The target was a DUF3833 domain-containing protein from Alphaproteobacteria.

Target sequence: MKVERYKKNKPHLDLEKFFSGNITAWGLFEDPFGFVRKRFSCIIKGSWDKKFNTLNIKEDFIYDDGIQETRNWKLIKVSDNRYEGLTDNVIGKAIGYTSGNTFNWKYTFELSLFGRKTRVNFDDWMYLQNNEVIINKAIMRKFGIKLGTVILFYKKN

Starting minibinder sequence: GLTPAEPVRNERQLRRAFRALREAADLDDPEVVAFADSIMDSVLNDNADLASVTRRIRRFLRRREQ

Computed backbone of the complex, before any changes:
């Protein structure tokens, strides 16, 4: 797995440790021509249920055009380095792996555009910078074509 | 019959055209920005006609070479 190339990087990323509690994030979507089409902020509240090895994450997005969106993830930690995630907008489930300071998952995501839904593929990477900060970069593709990049900066409160 | 090759070929041709558009794009030119936006809207459609989008890109680039 490509994520294994970062196995010696520190600090070590455990999603349940980072995402438990309150997080503020800021991000943007850059299209393939280099034009920033959207900017957004996000308030994130997460909780870890040790009984079921489940991380529940609520994300409240506010976009630069004023639109608001709530997304709820349920992540199950199935091994020391493997997570499986579910949310309403993901087709099937997202499967991801941690190694070192890094987490990677790939998933098909359903976007709402012009009153209809469209399916895109994300190759989504998170890099823990310190115990309080993640930088997140996701490549969006459709029909095998790179259509843009999502960048997020997460800060634990 | 079963020919997955045509969708793969159409995606490859569109990717090449898309790259050519990106390389030629002048983001200070309103016509290029408007065209790029139109292409993005077309490709972000599950039912996009990939060959048609490719032809639109190639036609746009040819007209601007003159």
């Amino acid at each position: 797995m490509k994520v294994e190339r970062y196995k010696k990087n520190k600090p070590h990323l455990d999603l349940e440790k980072f995402f438990s509690g309150n997080i503020t994030a800021w991000g943007l979507f850059e299209d393939p021509f280099g034009f920033v089409r959207k900017r957004f902020s996000c308030i994130i509240k997460g909780s870890w249920d040790k009984k079921f090895n489940t991380l529940n994450i609520k994300e409240d997005f506010i976009y630069d055009d004023g639109i608001q969106e709530t997304r709820n993830w349920k992540l199950i930690k199935v091994s020391d380095n493997r997570y499986e995630g579910l949310t309403d907008n993901v087709i099937g489930k997202a499967i991801g792996y941690t190694s070192g300071n890094t987490f990677n998952w790939k998933y098909t995501f359903e976007l709402s555009l012009f009153g209809r839904k469209t399916r895109v593929n994300f190759d989504d990477w998170m890099y823990l910078q310190n115990n309080e900060v993640i930088i997140n970069k996701a490549i969006m593709r459709k029909f095998g074509i790179k259509l843009g990049t999502v960048i997020l900066f997460y800060k634990k409160n | 019959g079963l020919t997955p090759a045509e969708p793969v070929r159409n995606e490859r041709q569109l990717r090449r055209a898309f790259r050519a558009l990106r390389e030629a794009a002048d983001l200070d030119d309103p016509e290029v920005v408007a065209f790029a936006d139109s292409i993005m809207d077309s490709v972000l459609n599950d039912n996009a006609d990939l060959a048609s989008v490719t032809r639109r890109i190639r036609r746009f680039l040819r007209r601007r070479e003159q």

All structures and effects on binding described here were computational predictions, not laboratory measurements.

## Candidate 1: R15Q

Arg15, in the binder's first helix, only grazed the target's Gly144 and Ile145. Its mutation to glutamine was predicted to be tolerated, with no clear gain or loss. Gln15 lay closer against both residues and formed a hydrogen bond to the backbone of target Phe143, but these contacts brought no evident benefit. The starting design remained the template, the best design so far and the basis for the next candidate.

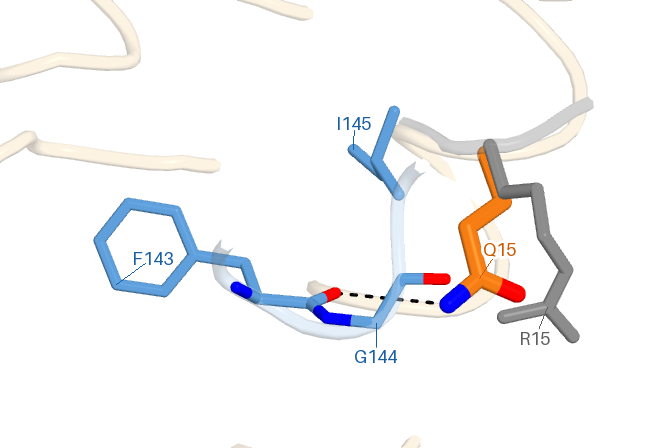
R15Q beside target Phe143, Gly144 and Ile145, with the old side chain in gray, the new one in orange and target residues in blue. These views use one predicted model apiece and draw its polar contacts as dashes; a bond that most other predictions lack is treated as absent in the text.

## Candidate 2: E11S/A48L

Two binder residues resting against target Phe143 changed together: Glu11 in the first helix and Ala48 in the loop before the third. The pair was predicted to be damaging and was dropped. Leu48 still met Phe143, but Ser11 hardly reached it, and binder Asp46 lost its hydrogen bond to the backbone of target Arg119. Either the shorter serine or a loop disturbed by the bulkier leucine could have been responsible.

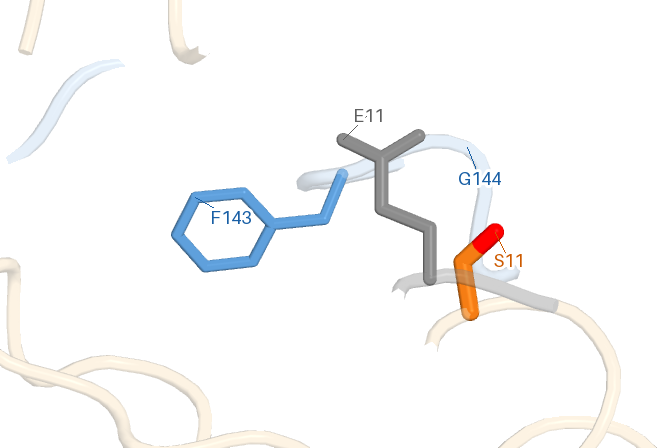
E11S, shown with target Phe143 and Gly144.

## Candidate 3: V43F

At the end of the binder's second helix, Val43 sat against target Phe143 and Leu147. Phenylalanine here was predicted to be damaging, so valine stayed. The ring contacted target Ile145 and Leu147, while binder Phe18 and Leu44 both lost touch with Leu147. The larger side chain probably crowded its neighbours out of an already filled hydrophobic patch.

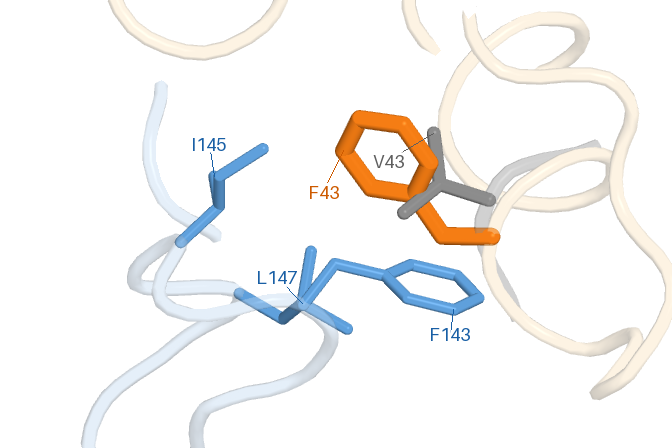
V43F among target Phe143, Ile145 and Leu147.

## Candidate 4: L21I

Leu21, in the binder's first helix, leaned on target Phe33. Exchanging it for its isomer, isoleucine, was predicted to be damaging, and the template was kept. Ile21 still touched Phe33, but the binder shifted. Some contacts formed elsewhere, while binder Glu11, Phe18 and Leu27 parted from target Phe143, Ile145 and Phe33, respectively. Branching closer to the backbone may have altered the fit enough to move the binder.

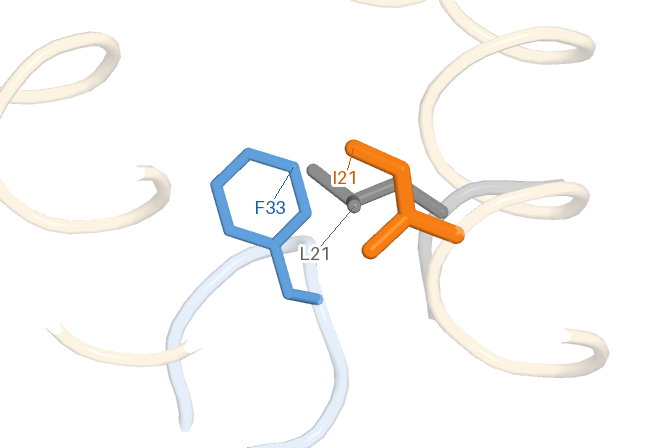
L21I beside target Phe33, with the old binder superimposed on the new pose.

## Candidate 5: R22Y/L44Q

The binder's Arg22, in the first helix, contacted target Pro32 and Phe33. Its loop residue Leu44 lay against target Leu113 and Leu147 and made a backbone hydrogen bond with Thr118. Mutating both was predicted to be severely damaging, and neither change was retained. The binder could no longer be placed reliably on the target. A polar glutamine between two leucines was a plausible cause, although the tyrosine's effect could not be separated from it.

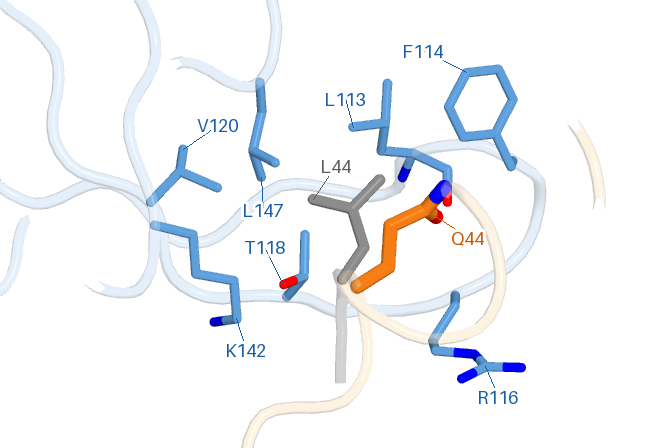
L44Q with surrounding target residues, including Leu113, Thr118 and Leu147.

## Candidate 6: R15K

Binder Arg15, with its faint contacts to target Gly144 and Ile145, became lysine. The mutation was predicted to be tolerated but offered no advantage, leaving the template unchanged. Lys15 kept the positive charge and only brushed Ile145, consistent with a peripheral position that accepted several polar side chains.

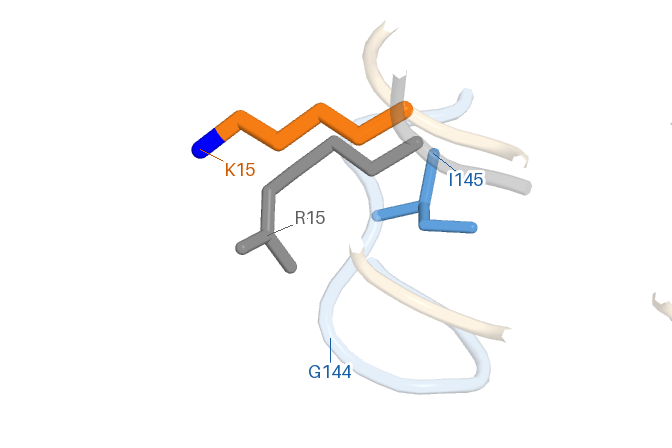
R15K near target Gly144 and Ile145.

## Candidate 7: M40D

From the binder's second helix, Met40 reached target Pro32, Phe33 and Leu147. Aspartate in its place was predicted to be highly damaging and was rejected. No dependable model of the complex emerged, so new contacts could not be assigned. Methionine had bridged two hydrophobic parts of the target, and a short, charged replacement probably broke that bridge while being costly to withdraw from water.

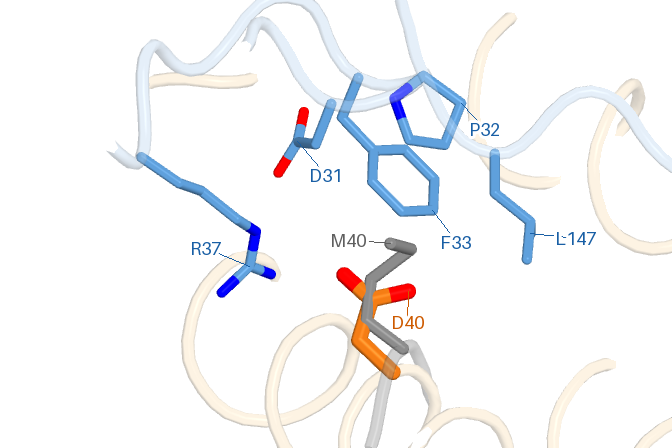
M40D overlaid on the earlier design's pose, with target Asp31, Pro32, Phe33, Arg37 and Leu147.

## Candidate 8: D41F

Asp41, also in the binder's second helix, lay against target Phe114. Replacing it with phenylalanine was predicted to be advantageous, and this candidate became the template. Phe41 contacted both Phe114 and target Arg116, forming a backbone hydrogen bond with the latter. The backbone bond with target Thr118 passed from binder Leu44 to Asn45. An aromatic ring probably suited the neighbouring phenyl ring and long arginine side chain better than a small carboxylate did.

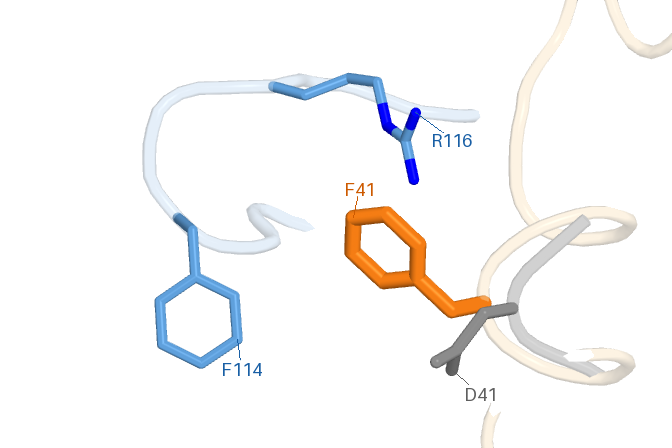
D41F next to target Phe114 and Arg116.

## Candidate 9: E11R

This mutation reversed the charge of binder Glu11, which rested on target Phe143. It was predicted to be tolerated, roughly matching the template, and was not adopted. Arg11 kept the contact and added a hydrogen bond to the Phe143 backbone. Losses elsewhere may have offset this: binder Met40 left target Leu147, and binder Asn45 lost its backbone bond with target Thr118.

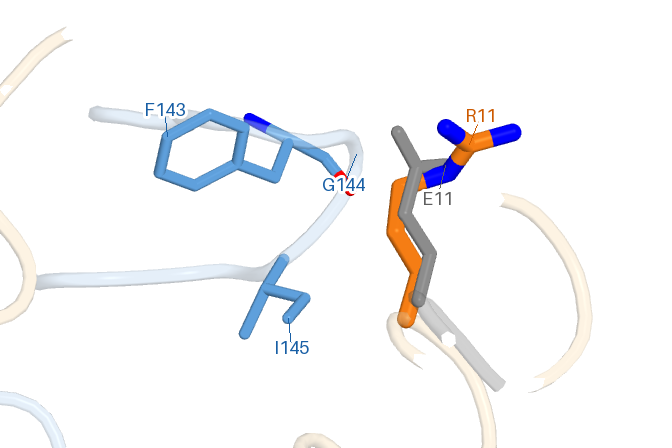
E11R alongside target Phe143, Gly144 and Ile145.

## Candidate 10: P7Q/E65A

Neither Pro7 in the binder's first helix nor Glu65 in its third had a consistent contact with the target. Together, their mutations were predicted to be advantageous, and both entered the template. Gln7 just reached target Phe143, and Ala65 still had no steady partner, so the contacts did not explain the gain. Removing a proline or adding an alanine might have favoured helix formation, but neither was tested alone.

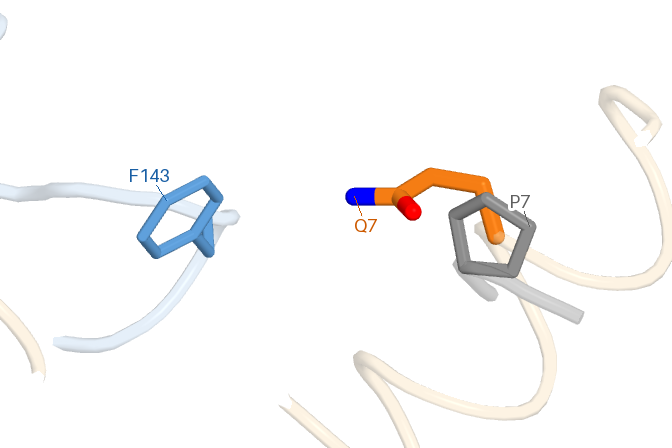
P7Q, shown with target Phe143.

## Candidate 11: E11Q/F41Y

In the template, binder Glu11 touched target Phe143, while binder Phe41 lay along target Arg116 and shared a backbone hydrogen bond with it. The two conservative mutations were predicted to be tolerated, without displacing the template. Gln11 and Tyr41 preserved those contacts, and the tyrosine also met target Phe114. Similar side-chain shapes probably accounted for the similar result.

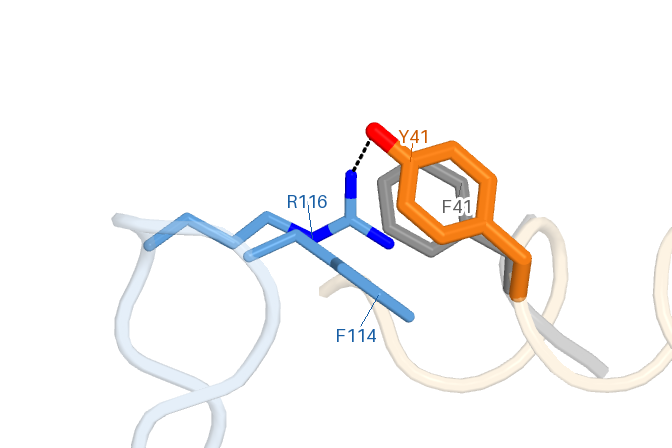
F41Y beside target Phe114 and Arg116.

## Candidate 12: D46K

The binder's loop residue Asp46 formed a salt bridge with target Lys142 and hydrogen bonds to target Thr118 and the Arg119 backbone. Lysine at this position was predicted to be damaging and was discarded. Lys46 lost all these interactions and merely skimmed target Lys117, while nearby backbone hydrogen bonds rearranged. The site appeared to need a hydrogen-bond acceptor, and a positive charge may also have been repelled by Lys142.

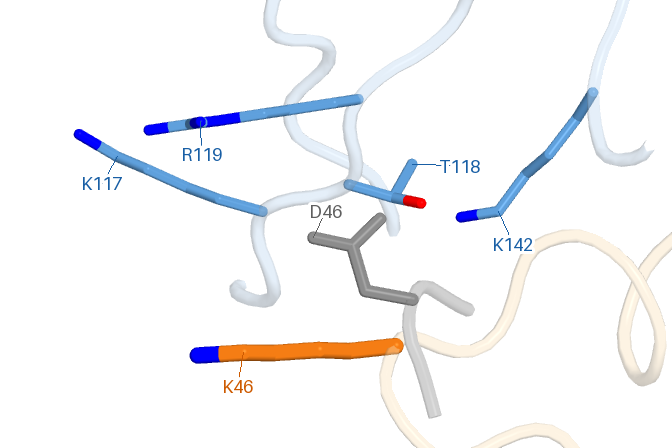
D46K with target Lys117, Thr118, Arg119 and Lys142.

## Candidate 13: R15Q/R22V

Two arginines in the binder's first helix were replaced: Arg15, at the fringe of target Gly144 and Ile145, and Arg22, against target Pro32 and Phe33. The combination was predicted to be advantageous and was carried forward. Gln15 contacted Gly144 and hydrogen-bonded to the backbone of target Phe143, while Val22 kept both of the old residue's partners. Since R15Q alone had been neutral, a compact hydrophobic valine may have made the difference, though the template had since changed and the mutations could have cooperated.

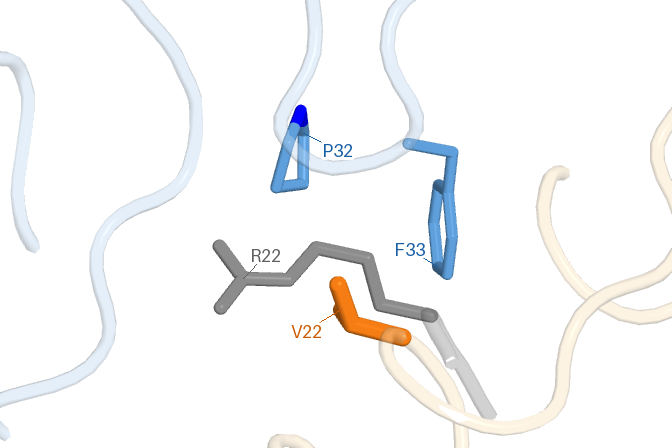
R22V next to target Pro32 and Phe33.

## Candidate 14: E11I/F41N

Binder Glu11 still rested on target Phe143, and binder Phe41 met target Phe114 while making a backbone hydrogen bond with Arg116. This pair of mutations was predicted to be strongly damaging, and the template stood. Ile11 and Asn41 each stayed beside their target phenylalanine, but that backbone bond vanished, as did the one between binder Asn45 and target Thr118. Loss of the ring seemed the likelier cause, given the earlier D41F result, although isoleucine could have contributed.

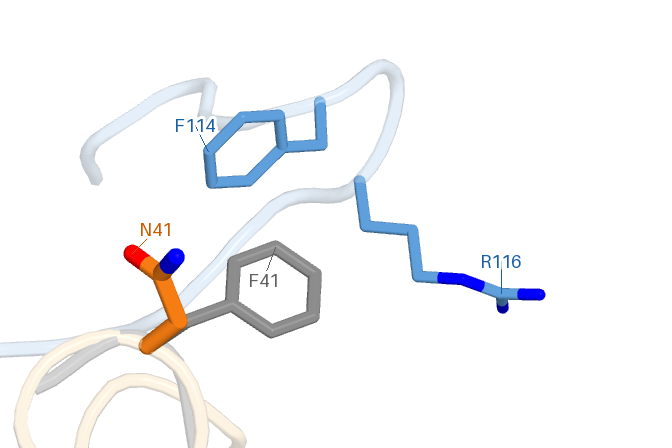
F41N near target Phe114 and Arg116.

## Candidate 15: V32F

Val32, in the binder's second helix, had no lasting contact with the target. Enlarging it to phenylalanine was predicted to be advantageous, giving a new template. Binder Phe32 reached target Phe33, and contacts returned between binder Phe18 and target Leu147 and between binder Leu27 and target Gly34. Unlike the same substitution at position 43, this one probably filled free space, enclosing the target's aromatic ring more fully.

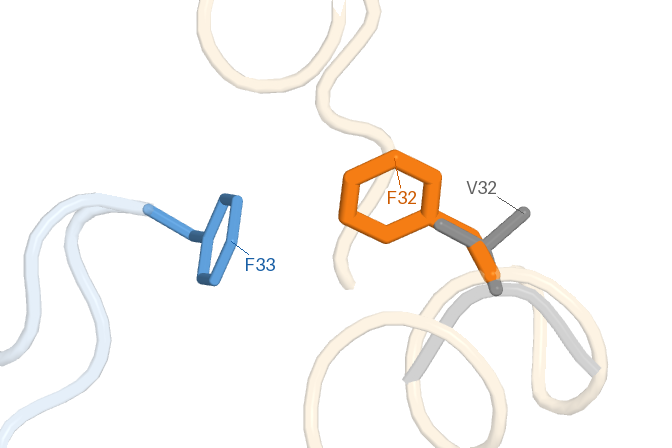
V32F, shown with target Phe33.

## Candidate 16: F41Y

Binder Phe41 lay against target Phe114 and Arg116, with a backbone hydrogen bond to the arginine. Tyrosine, now introduced alone, was predicted to be tolerated with essentially no change, so phenylalanine remained. Tyr41 retained these interactions and added another hydrogen bond to Arg116. The ring appeared to be what mattered, perhaps because the extra bond only replaced one with water.

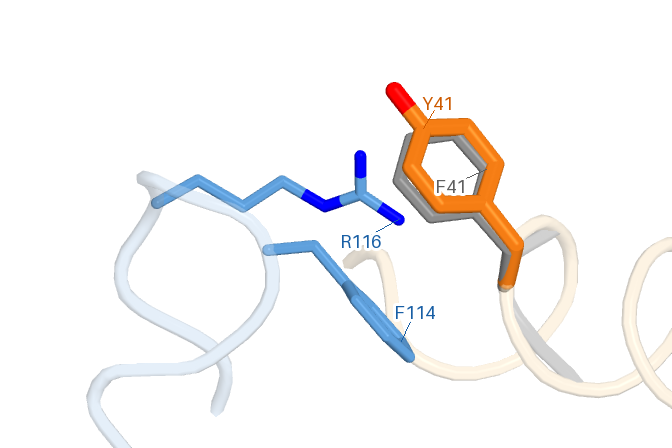
F41Y with target Phe114 and Arg116.

## Candidate 17: L27Y/N45Y

These mutations fell in separate binder loops. Leu27 covered target Phe33, Gly34 and Phe35, while Asn45 touched target Arg116 and made a backbone hydrogen bond with Thr118. The two tyrosines were predicted to be damaging and were not kept. Both made broad contacts: Tyr27 hydrogen-bonded to target Asp31 and Arg37, and Tyr45 spread over target Leu113, Arg116, Lys117 and Thr118. However, the backbone bonds from binder residues 41, 44 and 45 to that strand disappeared, which may have outweighed the gains. Neither mutation could be blamed individually.

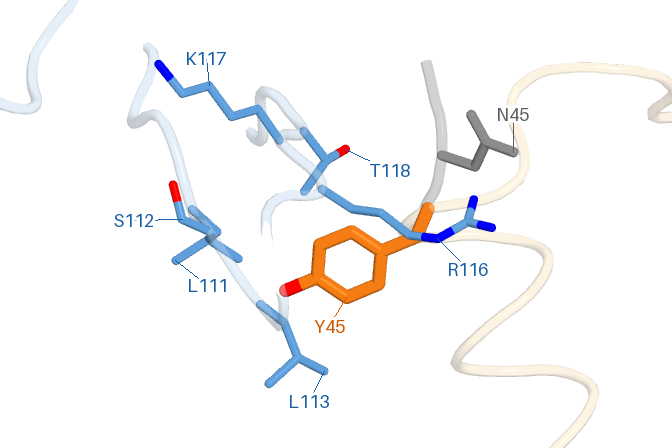
N45Y beside target residues including Leu113, Arg116, Lys117 and Thr118.

## Candidate 18: L50I

Leu50, in the binder's third helix, contacted target Phe143. Isoleucine was predicted to be tolerated but no better, and the template was retained. Ile50 held the same contact, while binder Leu14 gained one with Phe143 and binder Val43 one with target Ile145. This position seemed less sensitive to side-chain branching than position 21.

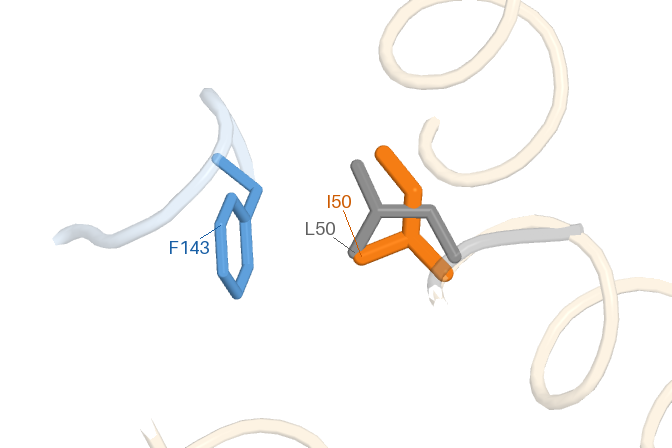
L50I next to target Phe143.

## What the predictions favoured

The best design was candidate 15, which carried P7Q/R15Q/R22V/V32F/D41F/E65A. It was predicted to be far better than the starting design, and its interface was modelled with confidence.

Final sequence: GLTPAEQVRNERQLQRAFRALVEAADLDDPEFVAFADSIMFSVLNDNADLASVTRRIRRFLRRRAQ

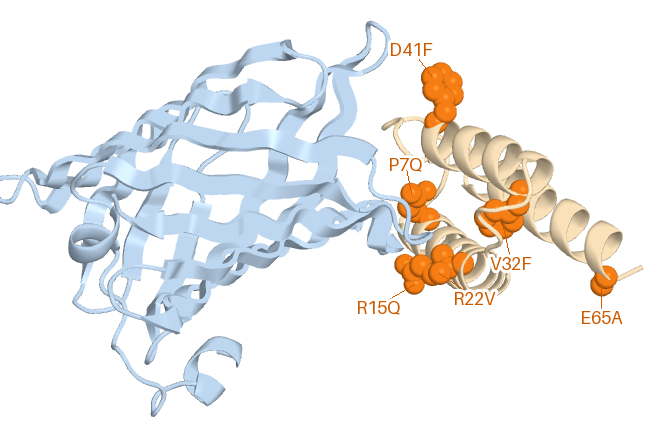
The final complex, with the target in pale blue, the binder in pale orange and side chains that differ from the start as orange spheres.

The predictions favoured close hydrophobic cover for the target loop bearing Pro32 and Phe33, supplied chiefly by binder Phe18, Leu21, Val22, Leu27, Phe32, Ala36 and Met40. Leucine was preferred to isoleucine at position 21, a ring to valine at 32, and a long nonpolar chain to aspartate at 40. The target's Phe143, Ile145 and Leu147 formed a further hydrophobic surface, met by binder Leu14, Phe18, Met40, Val43, Leu44, Ala48 and Leu50, with position 43 best kept compact.

Beside target Phe114 and Arg116, the models preferred an aromatic residue at binder position 41, either phenylalanine or tyrosine. They also favoured intact backbone hydrogen bonds with target Arg116 and Thr118, and an aspartate at binder position 46 facing target Lys142. Binder positions 11 and 15 accepted several long polar side chains. Binder Gln7 and Ala65 helped as a pair, for reasons the contacts left open.

The predictions argued against a negative charge at binder position 40, a positive one at 46 and extra bulk at 43. Less certainly, because the mutations came in pairs, they disfavoured asparagine at 41, glutamine at 44 and large residues at 27, 45 or 48. Extra hydrogen bonds alone did not ensure a predicted gain, and added bulk appeared useful only where it left the surrounding interface largely intact.